# Shaping a nanobody against acireductone dioxygenase 3

The target is acireductone dioxygenase 3 from flowering plants (Mesangiospermae), a member of an enzyme family involved in methionine salvage. The site is built around a strand, flanked by loops and parts of helices, and mixes hydrophobic and charged side chains.

Target sequence: MGEVVKDGREEVIQAWYMDDSEEDQRLPHHKDPKEFLSLDKLAELGVLSWRLDADNYETDEDLKKIRESRGYSYMDFCEVCPEKLPNYEVKVKSFFEEHLHTDEEIRYCVAGSGYFDVRDRNEAWIRVWVKKGGMIVLPAGIYHRFTVDSDNYIKAMRLFVGEPVWTPYNRPHDHLPARKEYIDNFVKVNEGGVIDASA

Starting nanobody, 116 residues: QVQLVESGGGLVQPRGSLRLSCAASGFTVSDNNVSWYRQAPGKEREMVSTIKVDGGRTNYSDSVKGRFTISRDNAKNTVYLHMNSLKPEDTAVYYCNARYFNEEPWGQGTQVTVSS

Predicted complex (target, then binder):
């Protein structure tokens, strides 16, 4: 029997295929039975992840190394909760509209938790649950959406290369160069969708 | 709900000093970049100083470098502008501004007048 190596990132980031329920977006939406996927499989879609020391982010050398190697020179915080975000329900619905950005989306949960949903190559929704200590990077051009979970609270560090451009492009925006590059790098590379891509 | 309130302006003689305050409510000043701007009569609003989230790093326009200091008191949720060696050309309405989500809340401003 082979040794199973525990992925320490799974203490703060878990991913699963979503059911097709239209119930409250803040519910987990697990299939029955639950259908988890590894963070390495998520990385095949271009989604990167780390477990970091959120209590000590100001002095965390691992965070510093990530920022330096990837050029994340900009930083701020975003706190999503009913008490602190004006027009909370409107904004939470807006975050949940499926969209892409032409730059990476880099979010590091320093308190609370939330869901980042992404599509797999077959257009199935994957829900990524990010808790305190979890950092994820969504690649430019990936269609995604965000919601808080039923605790209605997340505080996230937002990172960016240079001055941020937060513009969302609601689906469909398949003509954008960032979308075409995402498809080439992460969808057409895999053999399952090849007829259109000629791999 | 999100609000910035400037205070501490007034009339001061040349080479004098003032401390401006920017008190925030509805959001945390240490989570956001906060800047001081000023607008003299008939001129465009110009950046004076910024305090960044990242390490509390500060930036100053050339016209105020060495004379003004920006600081933050997280317990009071307040950003300060310490102005020393004031000159008549520093006369302006001073505004604080933050980048909060996709918004840029502004205060209503506080008048600084440096008499000649």
């Amino acid at each position: 029997m082979g040794e199973v190596v525990k992925d320490g990132r799974e203490e703060v980031i878990q991913a699963w295929y979503m059911d097709d329920s239209e119930e409250d977006q803040r519910l987990p939406h697990h299939k029955d039975p639950k259908e988890f996927l590894s963070l390495d499989k998520l990385a095949e879609l271009g989604v990167l992840s780390w477990r970091l020391d959120a209590d000590n982010y100001e002095t965390d050398e691992d965070l510093k190394k990530i920022r330096e190697s990837r050029g994340y020179s900009y930083m701020d915080f975003c706190e999503v909760c009913p008490e602190k975000l004006p027009n909370y329900e409107v904004k939470v619905k807006s975050f949940f509209e499926e969209h892409l950005h032409t730059d990476e989306e880099i979010r590091y949960c320093v308190a609370g938790s939330g869901y980042f949903d992404v599509r797999d190559r077959n257009e199935a929704w994957i829900r990524v649950w990010v808790k305190k200590g979890g950092m994820i990077v969504l690649p430019a051009g990936i269609y995604h959406r965000f919601t808080v979970d039923s605790d209605n609270y997340i505080k996230a560090m937002r990172l960016f290369v240079g001055e941020p451009v937060w513009t969302p492009y609601n689906r469909p925006h398949d003509h954008l160069p960032a979308r075409k590059e995402y498809i080439d790098n992460f969808v057409k590379v895999n053999e399952g969708g090849v007829i259109d891509a000629s791999a | 709900q999100v609000q910035l309130v400037e205070s501490g302006g007034g009339l001061v003689q040349p080479r004098g000093s003032l401390r401006l305050s920017c008190a925030a409510s509805g959001f945390t000043v240490s989570d956001n970049n906060v800047s001081w701007y000023r607008q003299a009569p008939g001129k465009e609003r110009e950046m004076v100083s910024t305090i960044k989230v990242d390490g509390g790093r500060t930036n100053y326009s050339d016209s105020v470098k060495g004379r003004f200091t920006i600081s933050r008191d997280n317990a009071k949720n307040t950003v300060y502008l310490h102005m020393n060696s004031l000159k008549p050309e520093d006369t302006a309405v001073y505004y604080c501004n933050a980048r909060y989500f996709n918004e840029e809340p502004w205060g209503q401003g506080t008048q600084v007048t440096v008499s000649s």

Numbering runs sequentially along each chain rather than following an antibody scheme. All structures and binding outcomes here are evaluated in silico, not measured.

At the start, the binder's CDR1 and CDR2 loops lie against the target's Met75 to Phe77 stretch, while CDR3 reaches target residues including Val80, Leu85 and Trp166. Each step mutates the best design so far, called the incumbent, and is compared with it.

## 1. Thr28Asp/Asn33Ser/Arg99Tyr

What happens when Thr28Asp/Asn33Ser/Arg99Tyr changes CDR1 and CDR3 together? The combination is predicted to impair binding, so the starting design stays.

Originally, binder Thr28 makes no steady contact, Asn33 grazes target Tyr74 and Met75, and Arg99 forms a salt bridge with target Glu163. Tyrosine cannot supply that charge pairing, which may matter. However, the variant cannot be placed reliably on the target, and no single mutation can be blamed.

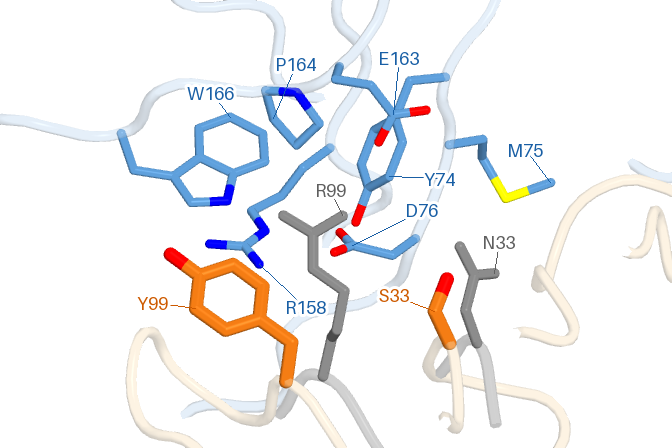
Arg99Tyr and Asn33Ser near target Tyr74, Met75, Glu163 and Trp166, with old side chains gray, new ones orange and target residues blue. Here and below, any dashes link polar atoms that lie close in one sampled model; the text counts only contacts that most of the models share.

## 2. Asp31Glu/Asn33Asp/Arg99Asp

How does the more acidic Asp31Glu/Asn33Asp/Arg99Asp fare? The modelled interface deteriorates sharply, and the incumbent stands.

In CDR1, binder Asp31 shares a backbone hydrogen bond with target Phe77 and a salt bridge with target Lys155. Glutamate keeps the charge but lengthens the side chain. Meanwhile, aspartate at binder position 99 could turn attraction to target Glu163 into repulsion. With no dependable pose, these remain possibilities.

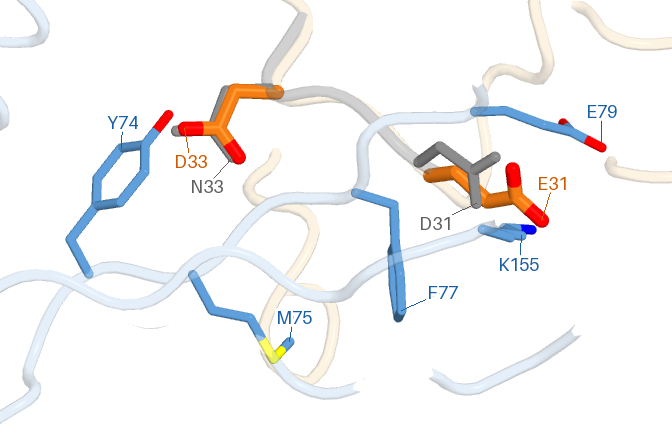
Asp31Glu and Asn33Asp laid onto the earlier design's pose, beside target Tyr74, Met75, Phe77, Glu79 and Lys155.

## 3. Asn33Asp

What does Asn33Asp do alone? It is predicted to improve binding, and the variant becomes the incumbent.

Both side chains only brush target Tyr74 and Met75, so the contacts do not explain the gain. Aspartate adds a negative charge with almost no change in shape. Its benefit here suggests that the trouble in step 2 involved the accompanying mutations.

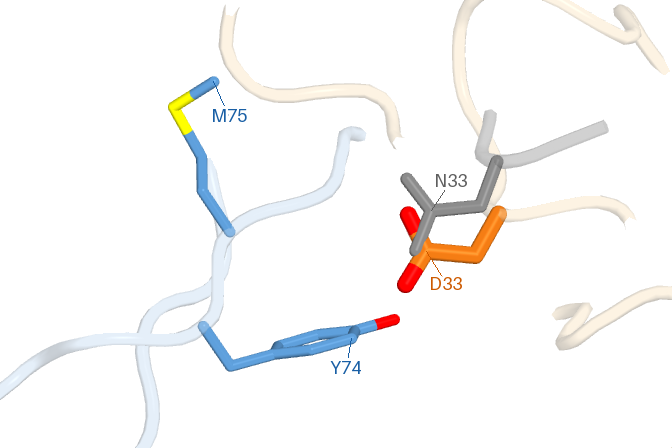
Asn33Asp next to target Tyr74 and Met75.

## 4. Lys52Tyr

Does Lys52Tyr, which puts an aromatic ring into CDR2, suit this design? It is predicted to be damaging and is set aside.

Neither the lysine nor the tyrosine makes steady contact with the target. The mutation removes a positive charge and adds bulk, but the contacts offer no reason for the decline.

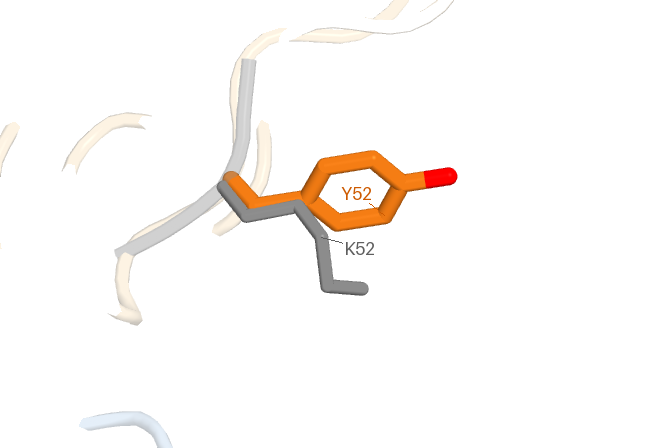
Lys52Tyr, with no target residue close enough to be drawn.

## 5. Arg99Tyr

What comes of Arg99Tyr by itself? The modelled interface deteriorates, leaving the Asp33 design in place.

Binder Arg99 rests against target Tyr74 and Pro164 while pairing with Glu163. Tyrosine gives up those contacts and leans on target Trp166 instead. Nearby, binder Phe101 loses its backbone hydrogen bond to target Arg158. In this setting, the new aromatic contact apparently does not repay the losses.

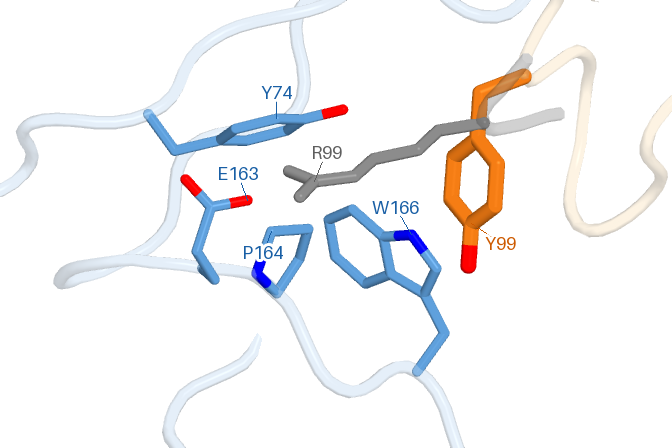
Arg99Tyr among target Tyr74, Glu163, Pro164 and Trp166.

## 6. Asp31Lys/Asp33Trp/Arg99Ser

How does the design respond to Asp31Lys/Asp33Trp/Arg99Ser? These mutations are predicted to impair binding severely, and none is kept.

No trustworthy arrangement of the complex emerges. Lysine at binder position 31 would face the like-charged target Lys155, tryptophan could crowd the space by target Tyr74 and Met75, and serine cannot form a salt bridge with target Glu163. Any of these could contribute.

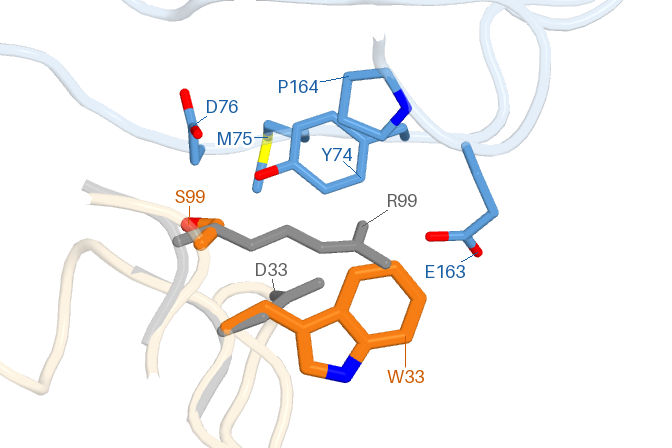
Asp33Trp and Arg99Ser laid onto the earlier design's pose, near target Tyr74, Met75, Glu163 and Pro164.

## 7. Asp33Ile/Asp54Leu/Phe101Leu

What if Asp33Ile/Asp54Leu/Phe101Leu puts an aliphatic side chain into each CDR? The result is predicted to be highly damaging, and the incumbent is unchanged.

Before the change, binder Asp54 pairs with target Arg67 and lies against Met75. Binder Phe101 nestles among target Cys78, Val80, Leu85 and Phe95, with backbone hydrogen bonds involving Arg158 and Trp166. Leucine would erase the salt bridge at position 54 and might underfill the hydrophobic hollow at position 101. The variant's pose is too uncertain to check either idea, or to show what Ile33 does.

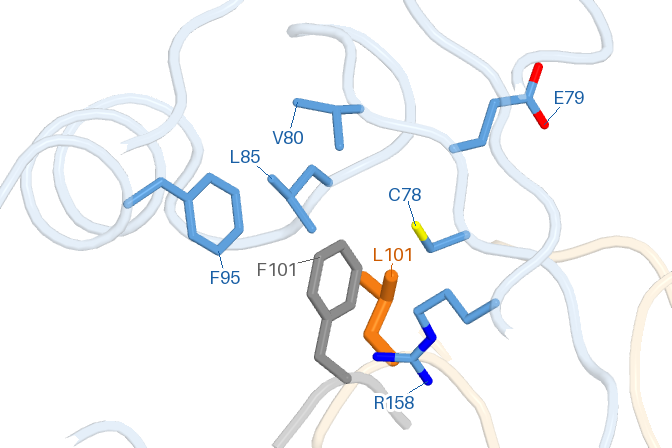
Phe101Leu surrounded by target Cys78, Val80, Leu85, Phe95 and Arg158.

## 8. Gly26Ile

What is the effect of giving this CDR1 position a side chain with Gly26Ile? The modelled interface improves, and Ile26 is carried forward.

Glycine scarcely reaches target Lys84 and Pro86, whereas isoleucine settles against Lys84. A lysine's long hydrocarbon stem can partner a hydrophobic group, which may account for the gain. The improvement comes even though binder Arg99 loses its salt bridge to target Glu163 and binder Phe101 its backbone hydrogen bond to target Arg158.

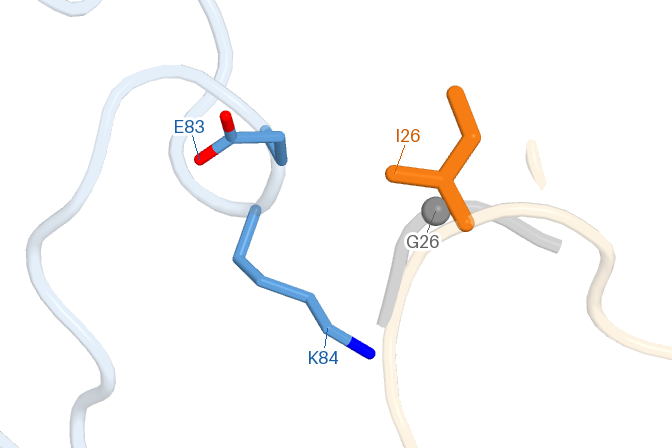
Gly26Ile near target Glu83 and Lys84, with the old binder laid onto the new pose.

## 9. Asp33Ser/Lys52Tyr/Glu104Arg

Where does Asp33Ser/Lys52Tyr/Glu104Arg lead? The combination is predicted to be advantageous, and all three mutations enter the incumbent.

Binder Lys52 only skims target Glu163, but Tyr52 hydrogen-bonds to it and packs against both it and target Tyr74. The Arg99 salt bridge and Phe101 backbone bond lost in step 8 return. Binder position 33 still just grazes target Tyr74, and position 104 in CDR3 has no steady contact before or after.

The credit belongs to the group. Still, Tyr52 now finds partners it lacked in step 4, suggesting that its value depends on the surrounding residues.

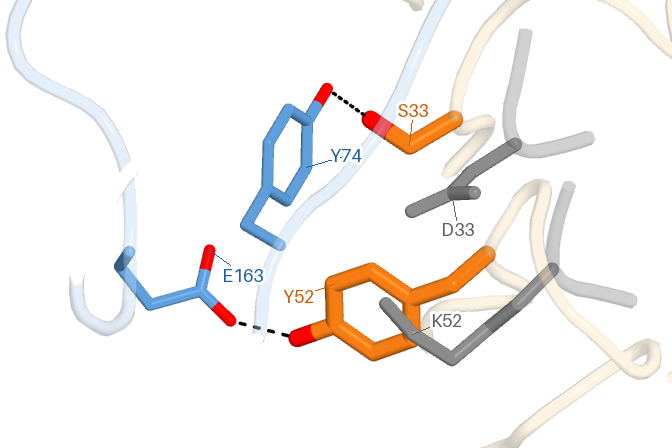
Lys52Tyr and Asp33Ser beside target Tyr74 and Glu163.

## 10. Ser33Arg/Val53Ile/Glu103Asp

How is Ser33Arg/Val53Ile/Glu103Asp received? Predicted binding is greatly impaired, so the step 9 design remains.

In the incumbent, binder Val53 fits against target Met75, Asp76 and Phe77, and binder Glu103 forms a salt bridge with target Lys91. Isoleucine adds bulk to that fit, aspartate shortens the acid's reach, and arginine is much larger than the serine near target Tyr74. The model finds no convincing placement, leaving the cause unresolved.

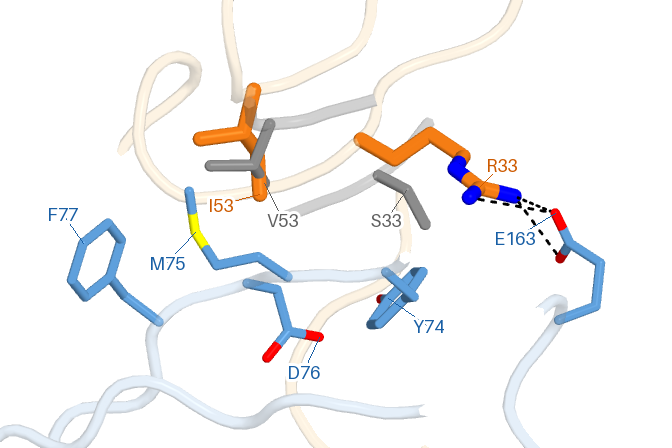
Val53Ile and Ser33Arg near target Tyr74, Met75, Asp76, Phe77 and Glu163.

## 11. Arg99Tyr

How does Arg99Tyr behave in the present incumbent? It is predicted to be tolerated, with essentially no change, and is not adopted.

Tyrosine gives up the salt bridge with target Glu163, keeps contact with Pro164 and adds Trp166. Binder Ser33 now packs against target Tyr74, while hydrogen bonds from binder Ile26 to target Lys84 and binder Asn102 to target Arg158 disappear. Gains and losses seem to balance. Perhaps Tyr52's engagement of Glu163 makes the arginine more dispensable than in step 5.

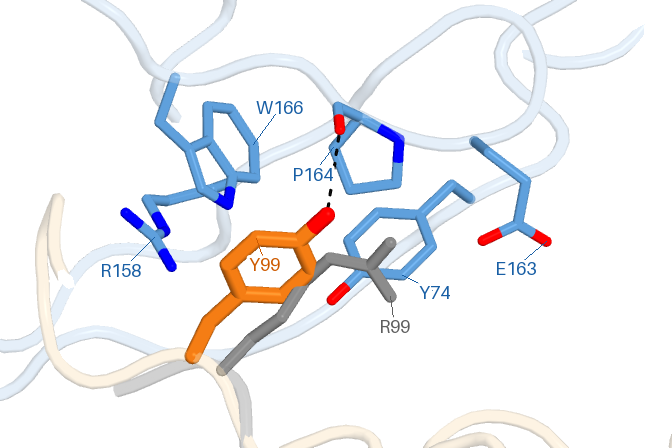
Arg99Tyr with target Tyr74, Arg158, Glu163, Pro164 and Trp166.

## 12. Ile26Gly/Thr28Asp/Arg99Tyr

What follows from Ile26Gly/Thr28Asp/Arg99Tyr? The trio is predicted to improve binding and gives a new incumbent.

Binder Tyr99 now packs on target Tyr74 and Pro164 and hydrogen-bonds to Glu163, replacing the salt bridge. Much else is surrendered. Binder positions 26, 28 and 100 lose hydrogen bonds to target Lys84, and Asp28 sits near the like-charged target Glu79. Binder Val2 leaves target Pro86, and binder Asn102 loses its bond to target Arg158.

Tyr99's fit may help, but the contacts do not fully explain the gain. Notably, this design is the step 1 variant plus Tyr52 and Arg104, so that pair transforms the predicted outcome.

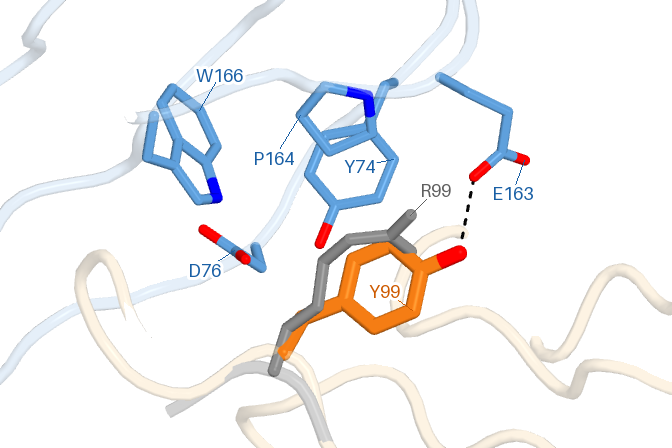
Arg99Tyr amid target Tyr74, Asp76, Glu163, Pro164 and Trp166.

## 13. Val53Thr

What does a hydroxyl in place of a methyl group do in Val53Thr? The modelled interface deteriorates, and valine stays.

Threonine gains a hydrogen bond to the backbone of target Met75 and still rests on Asp76, but loses valine's packing against Met75 and Phe77. Since the two side chains are similar in shape, this spot appears to value hydrophobic contact over an added polar bond.

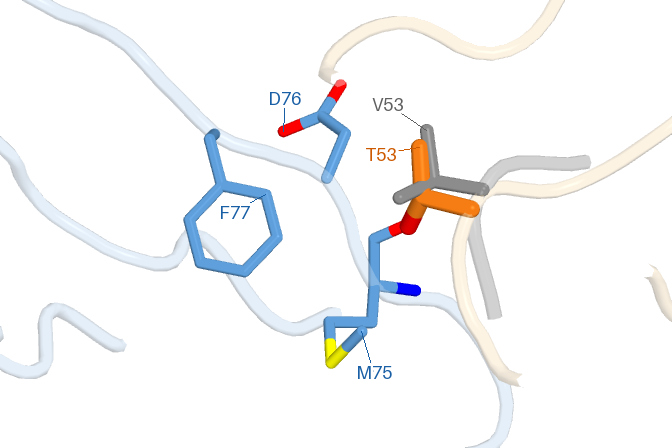
Val53Thr against target Met75, Asp76 and Phe77.

## 14. Asp31Trp

How does a large ring fare in Asp31Trp? It is predicted to be very damaging, and the incumbent keeps Asp31.

Tryptophan preserves the backbone hydrogen bond with target Phe77 and spreads across Phe77, Glu79 and Lys155. It even removes the like-charge pairing with Glu79. But the salt bridge to Lys155 is gone, which suggests that a compact acid is worth more here than broader contact.

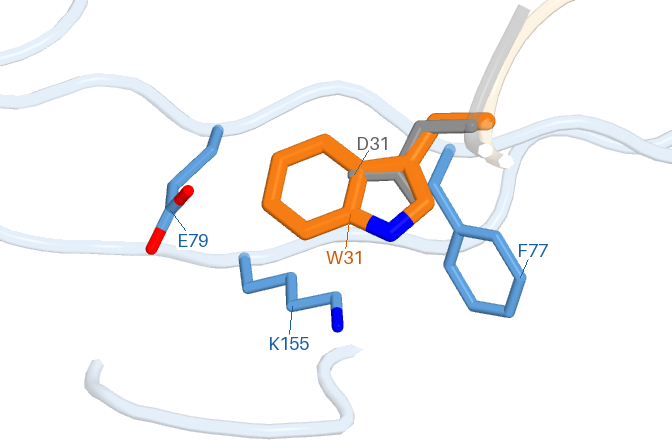
Asp31Trp beside target Phe77, Glu79 and Lys155.

## 15. Tyr100Arg

What happens with Tyr100Arg in CDR3? Binding is predicted to suffer badly, and the mutation is dropped.

Binder Tyr100 makes only glancing contact with target Leu85 and Pro86, yet its replacement leaves the complex without a reliable pose. Such light contact does not explain so large an effect. The ring may support the loop's shape, or a positive charge may be unwelcome there.

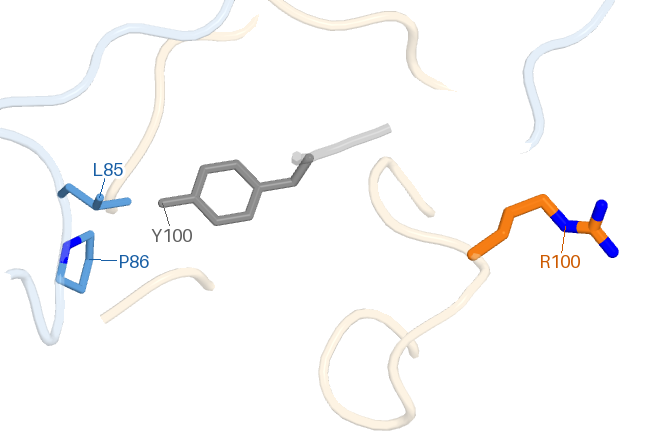
Tyr100Arg laid onto the earlier design's pose, near target Leu85 and Pro86.

## 16. Asp31Tyr/Ser33Asn/Asn102Asp

What does Asp31Tyr/Ser33Asn/Asn102Asp bring? The modelled interface deteriorates steeply, and the incumbent holds.

Binder Tyr31 keeps the backbone bond to target Phe77 and gains a hydrogen bond to Glu79 but, like tryptophan, forfeits the Lys155 salt bridge. Binder position 33 trades a hydrogen bond with target Tyr74 for one with the Met75 backbone. Where binder Asn102 packs on target Trp166 and Pro168, aspartate only brushes Arg158 and Trp166. Binder Tyr52 also loses its hold on target Tyr74 and Glu163. The damage cannot be assigned to one mutation.

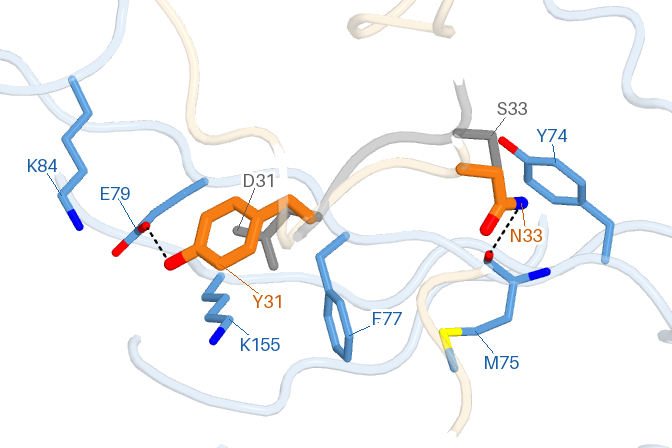
Asp31Tyr and Ser33Asn near target Tyr74, Met75, Phe77, Glu79 and Lys155.

## The resulting design and what the target favors

The best design comes from step 12 and differs from the start by Thr28Asp/Asn33Ser/Lys52Tyr/Arg99Tyr/Glu104Arg. It is predicted to bind far better than the starting nanobody, with a confidently modelled interface.

Final sequence: QVQLVESGGGLVQPRGSLRLSCAASGFDVSDNSVSWYRQAPGKEREMVSTIYVDGGRTNYSDSVKGRFTISRDNAKNTVYLHMNSLKPEDTAVYYCNAYYFNERPWGQGTQVTVSS

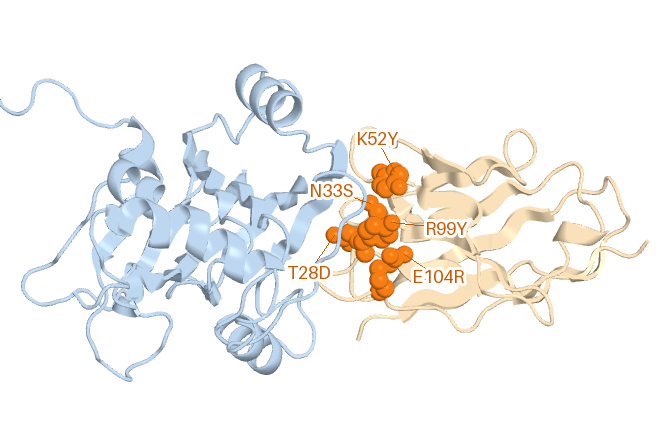
The whole final complex, with the target pale blue, the binder pale orange and side chains that differ from the start as orange spheres.

Along the target's strand, the predictions favor a compact acid at binder position 31, paired with target Lys155 while its backbone bonds to Phe77. They also favor hydrophobic Val53 against target Met75 to Phe77, and Tyr100 over arginine in CDR3 despite its light contact.

Around target Tyr74 and Glu163, the favored arrangement is a small polar residue at binder position 33 with tyrosines at 52 and 99, which both pack and hydrogen-bond. These seem to depend on context, since each tyrosine alone impairs predicted binding in an earlier design.

The best model also seats binder Phe101 among target Cys78, Val80, Leu85 and Phe95, and binder Asn102 on target Trp166 and Pro168. Binder Asp54 and Glu103 pair with target Arg67 and Lys91. Keeping these is prudent, although none is mutated in isolation.

The predictions argue against an aromatic ring at binder position 31, a polar threonine at 53 and arginine at 100. More tentatively, they disfavor bulky or hydrophobic residues at 33, which appear only in combinations. Throughout, they favor side chains that fit their neighbors over those that merely add contact.